# Substitutions in a minibinder against a calcium-binding protein

The starting design is a helical minibinder of 85 residues, modelled with its third and fourth helices lying across the strands and adjoining loops of a calcium-binding protein. All structures and binding effects described here are computed, not measured.

Target: MNTTLKRAVGPAVAAGLLVTALATPAAAQTPGSTVFRLFGSAYLSARAGVANEVTATVDGGRLILTDTKGLAVGGGCIRLSPTSADCGSVTSTGRLSVGLGDGDDSFKGSTISLRTLVDAGLGKDNVATGSGGDTVGVSDGVGNDTVDCGAGSDLVFRDAGDTIVNCEQRY

Starting design: DMNKYVKKIKYYYEKVVETGSIRYYNKLVKTLKNLLKEKSINKKIKDLVIFFMFVLTINFIRGKVKGIKRLRRLKKKLVEELKKV

Predicted complex (target, then binder):
Amino acid sequence: MNTTLKRAVGPAVAAGLLVTALATPAAAQTPGSTVFRLFGSAYLSARAGVANEVTATVDGGRLILTDTKGLAVGGGCIRLSPTSADCGSVTSTGRLSVGLGDGDDSFKGSTISLRTLVDAGLGKDNVATGSGGDTVGVSDGVGNDTVDCGAGSDLVFRDAGDTIVNCEQRY
Amino acid sequence: DMNKYVKKIKYYYEKVVETGSIRYYNKLVKTLKNLLKEKSINKKIKDLVIFFMFVLTINFIRGKVKGIKRLRRLKKKLVEELKKV
Repeated sequence: MNTTLKRAVGPAVAAGLLVTALATPAAAQTPGSTVFRLFGSAYLSARAGVANEVTATVDGGRLILTDTKGLAVGGGCIRLSPTSADCGSVTSTGRLSVGLGDGDDSFKGSTISLRTLVDAGLGKDNVATGSGGDTVGVSDGVGNDTVDCGAGSDLVFRDAGDTIVNCEQRY
Repeated sequence: DMNKYVKKIKYYYEKVVETGSIRYYNKLVKTLKNLLKEKSINKKIKDLVIFFMFVLTINFIRGKVKGIKRLRRLKKKLVEELKKV
């Protein structure tokens, strides 16, 4: 018999919990992606079911990764804000590797020269890479992606109906 | 002889997809790394191998290699190019 849990605590707690529930943070942001380093490469892995908005830039020789949907910061990267991290020196970074997962995602790395690999995954994606010899995969069977590979000798894996600009090798 | 690489890639890829086994994943990656050392492959094949390893690895870590059509398409394209060597 569980009488102590079902009765008087409910209504009084509901009034107090109403005030406490209004203070309960639904505002805590679940990370949109995780960033980390492994063996001299920087990685960003986006969470499934999120429309990630990812940016890669270089500031003071450091690789800065952002996701407007929030970042979880793993080993080798240093948090700068809820949405940004310093993922190490570009001179010690061989590649940037980005997995966008599902969702309608964007990756903006048009200003960096690192060799960048992007697996855009499922969904309607918008990918811009910079001046490195980049590789982008948007072949998800749907054909509604947009890719600008930027400068350099770049390679794209795509579907019919994708919009591809400045990608020299297309598969 | 590229035929040995073609046979190993096909076999280990299917085992990884069927089982999710880290043992078969490691064997597939080792095969691909050895292929990258071959002098007879051109830049196109090297780029395919590197990108295939990346897509394979990130999805293997996420536990989601089964049924990924783009990964199977990459494997098929790599095999096609290797048969031309």

On binder helix 3, F51, F54 and V55 cover the target strands around L117 and D119, while K44, D47 and L48 meet target Y171, L155 and F157, respectively. From helix 4, R70 and R73 form salt bridges with target D119 and D159, and L74 and K77 rest against target F157 and Y171. Each variant is compared with its parent, the best design up to that point.

## 1. N59->E

With N59->E in helix 3, computed binding stays about the same. The asparagine only grazes target D119, and the glutamate puts a second negative charge near it. Any repulsion seems to cost little at this marginal contact. The parent stays.

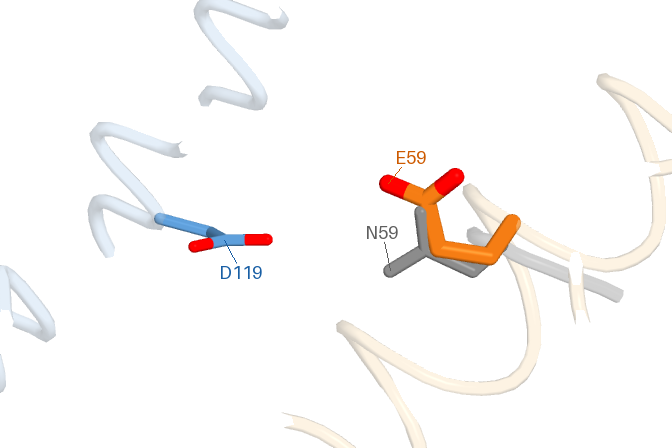
N59->E beside target D119, with the old side chain in gray, the new one in orange and the target in blue. In every panel, a dashed line is a polar contact in that particular model; only those that persist from model to model count as bonds in the text.

## 2. F51->Y and R70->K

This variant pairs F51->Y in helix 3 with R70->K in helix 4, and computed binding goes down. In the parent, F51 sits against target L117, V118, T135, G137 and F157, while R70 pairs with target D119. The variant cannot be placed reliably, so its contacts are unknown. A hydroxyl may be unwelcome on that largely nonpolar patch, but either substitution could be responsible. Both are dropped.

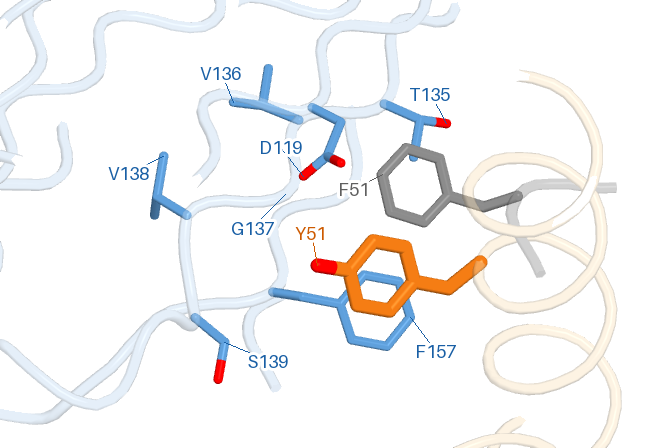
F51->Y, with target residues including T135, G137 and F157.

## 3. L48->K

L48->K in helix 3 leaves computed binding essentially level. The leucine lies against target F157, whereas the lysine reaches target Y171. Lysine's long hydrocarbon stem can also lean on an aromatic ring, so one contact may replace the other. Leucine is retained.

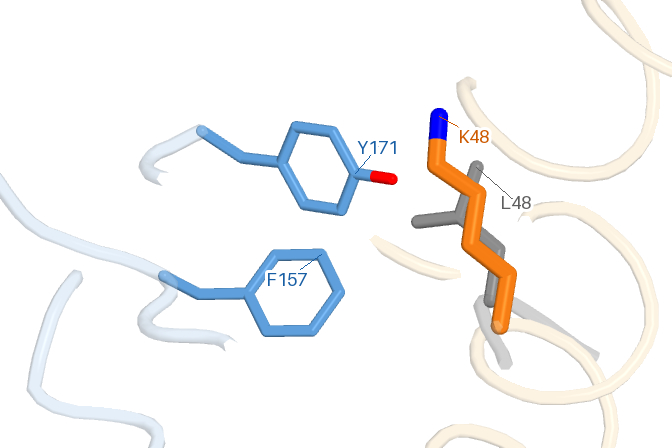
L48->K with target F157 and Y171.

## 4. I50->M

After I50->M in helix 3, computed binding hardly moves. The binder shifts, but the flexible methionine, like the branched isoleucine, only brushes target R95 and L117. The parent is unchanged.

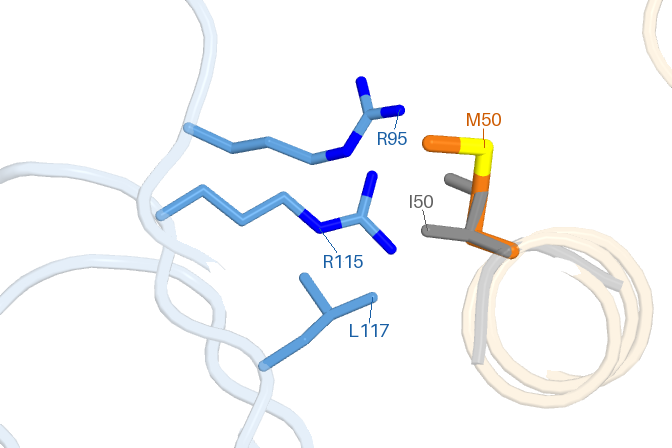
I50->M near target R95, R115 and L117, with the old binder overlaid on the new pose.

## 5. V55->N

Computed binding goes down with V55->N in helix 3. Valine rests against target D119, and the variant yields no dependable pose to compare. Asparagine could in principle donate a hydrogen bond to aspartate, but its shape or its weak preference for helices may count against it. Valine stays.

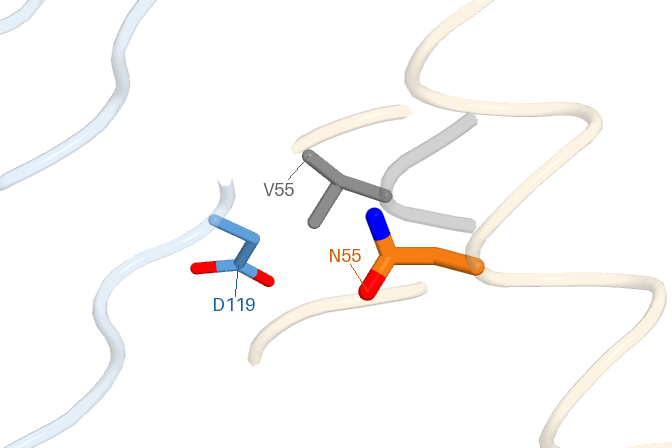
V55->N beside target D119.

## 6. K43->E

K43->E reverses a charge in helix 3, and computed binding goes up. The lysine scarcely reaches target S153, while the glutamate forms a salt bridge with target R95. The binder resettles so that its D47 also pairs with R95, its I50 meets target L117, and its F54 moves from target L117 to G99. Binder K44 loses target Y171, and binder F51 loses target F157. Matching the arginine's charge apparently outweighs these losses, and the variant becomes the parent.

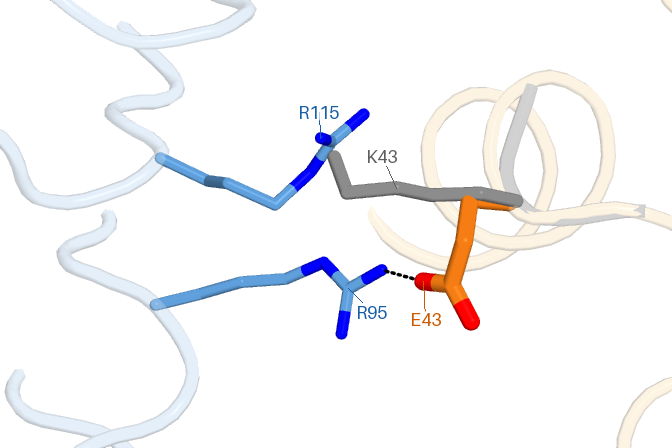
K43->E with target R95 and R115, the old binder superimposed on the new pose.

## 7. R70->F

With R70->F in helix 4, computed binding goes up sharply. The arginine lies along target D119, G121 and S139, with a salt bridge to D119 and a backbone hydrogen bond to S139. In a shifted pose, the phenylalanine fits against target D119, G137, D140 and F157. Glycine has no side chain, so G137 plausibly leaves room for a ring beside F157, and burying that surface may be worth more than the salt bridge. Binder I22 also gains contact with target A8, and binder E43 adds a backbone hydrogen bond to target R95. The substitution is carried forward.

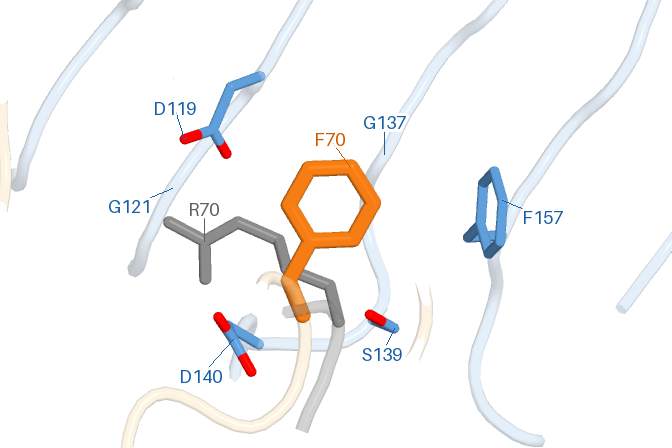
R70->F among target D119, G121, G137, S139, D140 and F157.

## 8. I22->F, I50->L and I61->Y

I22->F in helix 2 comes with I50->L and I61->Y in helix 3, and computed binding goes down steeply. The binder shifts, and neither new ring keeps a stable contact: position 22 loses target A8 and V9, and position 61 loses target L17. Binder L50 holds target R95 but leaves L117. The isoleucines may fit these surfaces better, although their separate contributions cannot be told apart. All three remain.

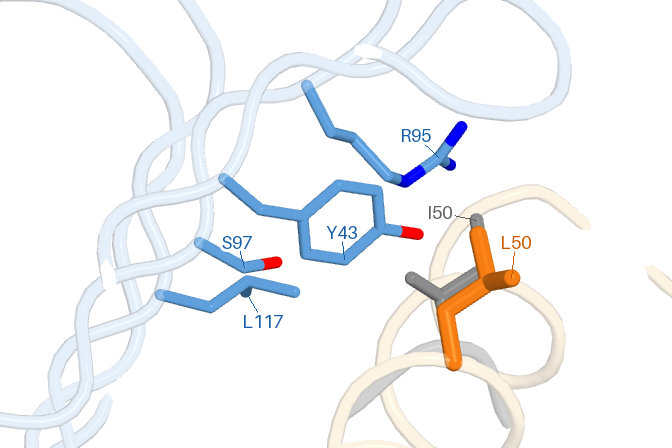
I50->L with target Y43, R95, S97 and L117.

## 9. F51->L and V55->S

When F51->L and V55->S are combined in helix 3, computed binding goes up. The smaller leucine keeps target L117 and T135 while giving up V118 and D119. Serine preserves valine's contact with target D119 and adds a hydrogen bond to it. As the pose adjusts, binder L48 settles on target F157 and binder I22 leaves target A8.

Since asparagine at 55 fares poorly, polarity alone is an unlikely explanation. Serine's short reach may suit the aspartate, or the leucine may let the helix sit better. The pair enters the parent together.

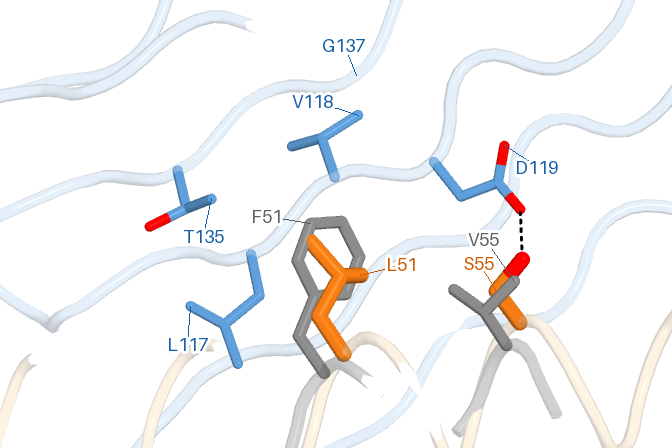
F51->L and V55->S with target L117, V118, D119, T135 and G137.

## 10. K44->L and D47->L

K44->L and D47->L replace two charged residues in helix 3, and computed binding goes down a long way. In the parent, K44 only skims target R115, but D47 forms salt bridges with target R95 and R115 and touches L117. No trustworthy pose emerges for the variant. Losing the aspartate's charge is the likelier cause, though it is not tested alone. Neither leucine is kept.

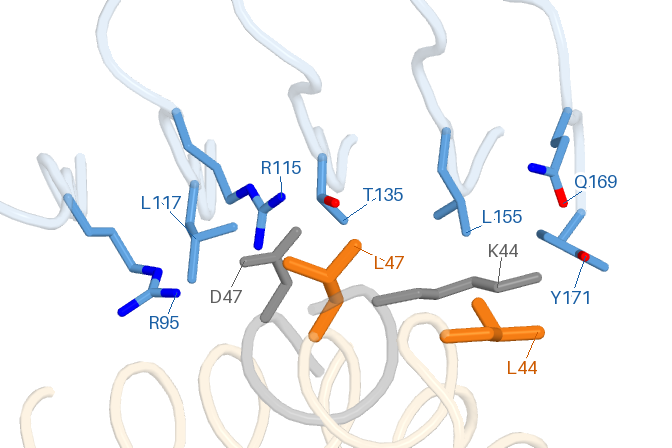
K44->L and D47->L, with target residues including R95, R115 and L117.

## 11. I58->L and R73->K

I58->L in helix 3 and R73->K in helix 4 make little difference to computed binding. Either side chain at 58 lies just within reach of target S45 and G99. At 73, lysine keeps the contacts with target S139, F157 and the R158 backbone. It loses the salt bridge to target D159 but hydrogen-bonds to S139 and the Y171 backbone, while binder K69 also meets S139. These exchanges seem to balance, and the parent stands.

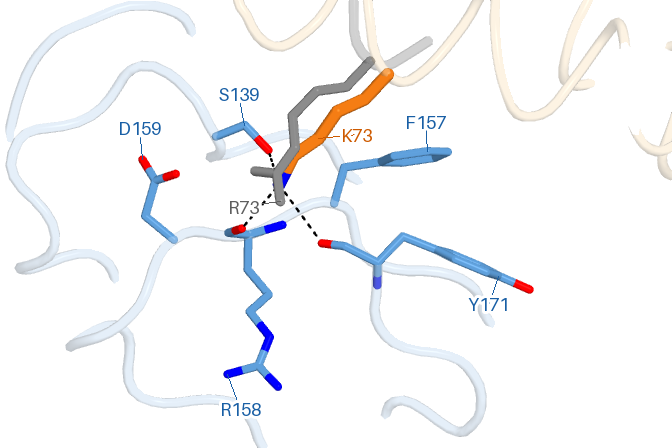
R73->K with target S139, F157, R158, D159 and Y171.

## 12. R73->M

Computed binding holds roughly steady with R73->M in helix 4. Methionine keeps only the contact with target F157, and binder K69 again moves against target S139. Together with the lysine variant, this suggests that the salt bridge from 73 to target D159 is dispensable, perhaps because water competes for both charges. Arginine stays.

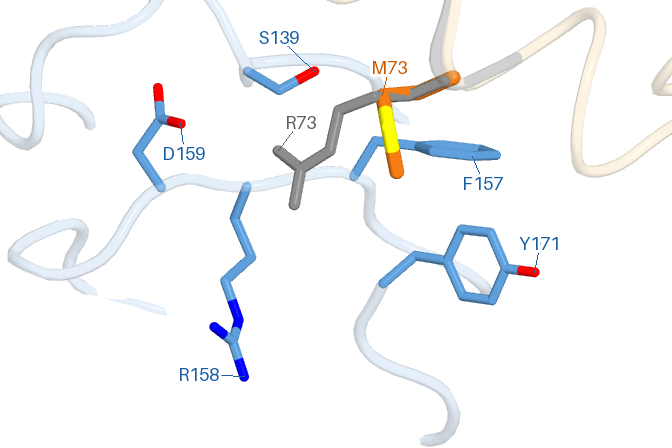
R73->M near target S139, F157, R158, D159 and Y171.

## 13. K44->E, N59->R and K76->E

This variant carries K44->E and N59->R in helix 3 and K76->E in helix 4, and computed binding goes up. Glancing contacts become salt bridges: binder E44 pairs with target R115, and binder R59 with target D119. Position 76, previously without a stable partner, just reaches target Y171. Binder I61 gains contact with target L17, and binder R73 hydrogen-bonds to target S139 and the Y171 backbone. The new charge pairs are a plausible cause, but no substitution can be credited alone. All three are adopted.

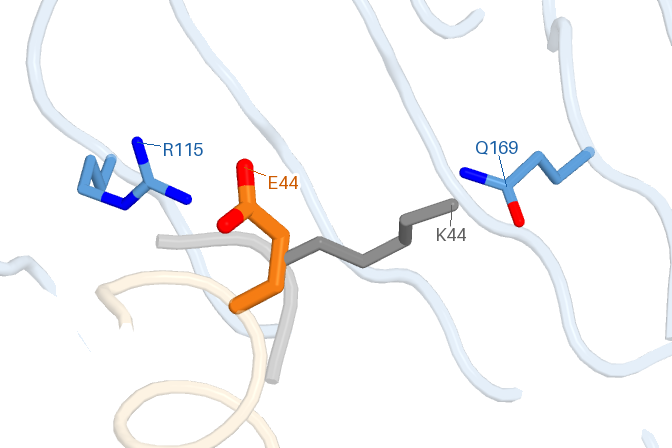
K44->E with target R115 and Q169.

## 14. I58->P and L74->F

With I58->P in helix 3 and L74->F in helix 4, computed binding goes down heavily. Position 58 loses its light touch on target S45 and G99, while position 74 still meets target F157. The binder shifts, breaking the links from its E44, R62 and R73 to target R115, the A46 backbone and S139, respectively. Proline lacks the amide hydrogen that a helix needs and may distort helix 3, though the bulkier F74 could contribute. Both are discarded.

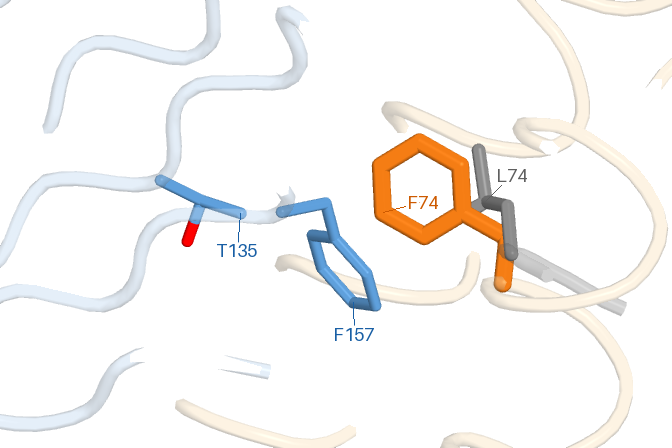
L74->F beside target T135 and F157.

## 15. Y25->P, D47->L and K69->Q

Y25->P, D47->L and K69->Q alter helices 2, 3 and 4, and computed binding goes down. Position 25 has no lasting target contact before or after. Binder L47 touches target R115 but cannot form the aspartate's salt bridges, and in the shifted pose binder E43 and E44 lose theirs too. Binder Q69 trades a salt bridge with target D159 for a hydrogen bond and lies against S139 and D140.

New contacts from binder I58, R59 and V65 to target D119, D140 and G101 apparently do not compensate. Both variants containing D47->L do worse, which points to the aspartate without isolating it. The parent is kept.

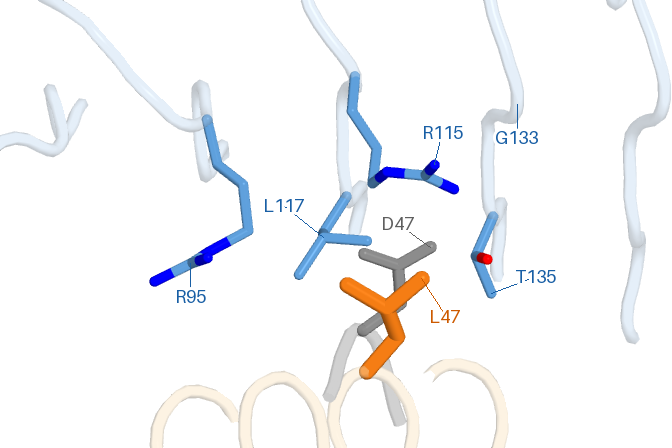
D47->L with target R95, R115, L117, G133 and T135.

## The best design and what the target favors

Variant 13 is the best overall, with computed binding far above that of the start. It carries K43->E, K44->E, F51->L, V55->S, N59->R, R70->F and K76->E.

Final design: DMNKYVKKIKYYYEKVVETGSIRYYNKLVKTLKNLLKEKSINEEIKDLVILFMFSLTIRFIRGKVKGIKFLRRLKEKLVEELKKV

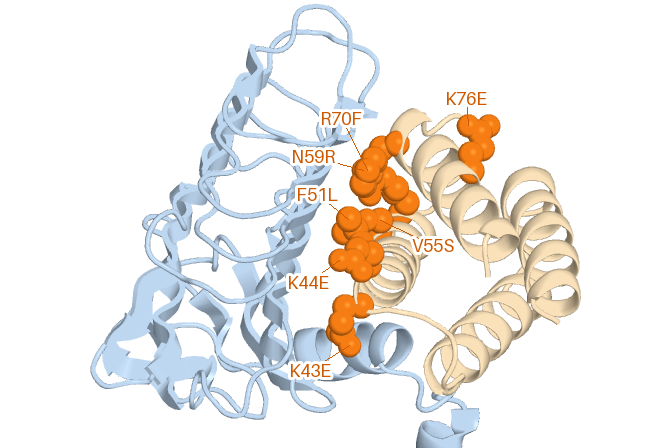
The final complex, with the target in pale blue, the binder in pale orange and the side chains that differ from the start as orange spheres.

The predictions favor acidic side chains at binder positions 43, 44 and 47, facing target R95 and R115. In the middle they favor nonpolar contact: binder I50 and L51 on target L117, binder F54 around target S97 and G99, and binder L48 and L74 on target F157. The strongest gain from a lone substitution comes from phenylalanine at 70, against target G137 and F157. Target D119 finds polar partners in a serine at 55 and an arginine at 59, each supported only in combination with other substitutions.

Binder positions 48, 50 and 73 tolerate some change. The predictions argue against asparagine at 55 and, less certainly because they come in groups, against leucine at 47, tyrosine at 51, proline within the helices and large rings at 22 and 61.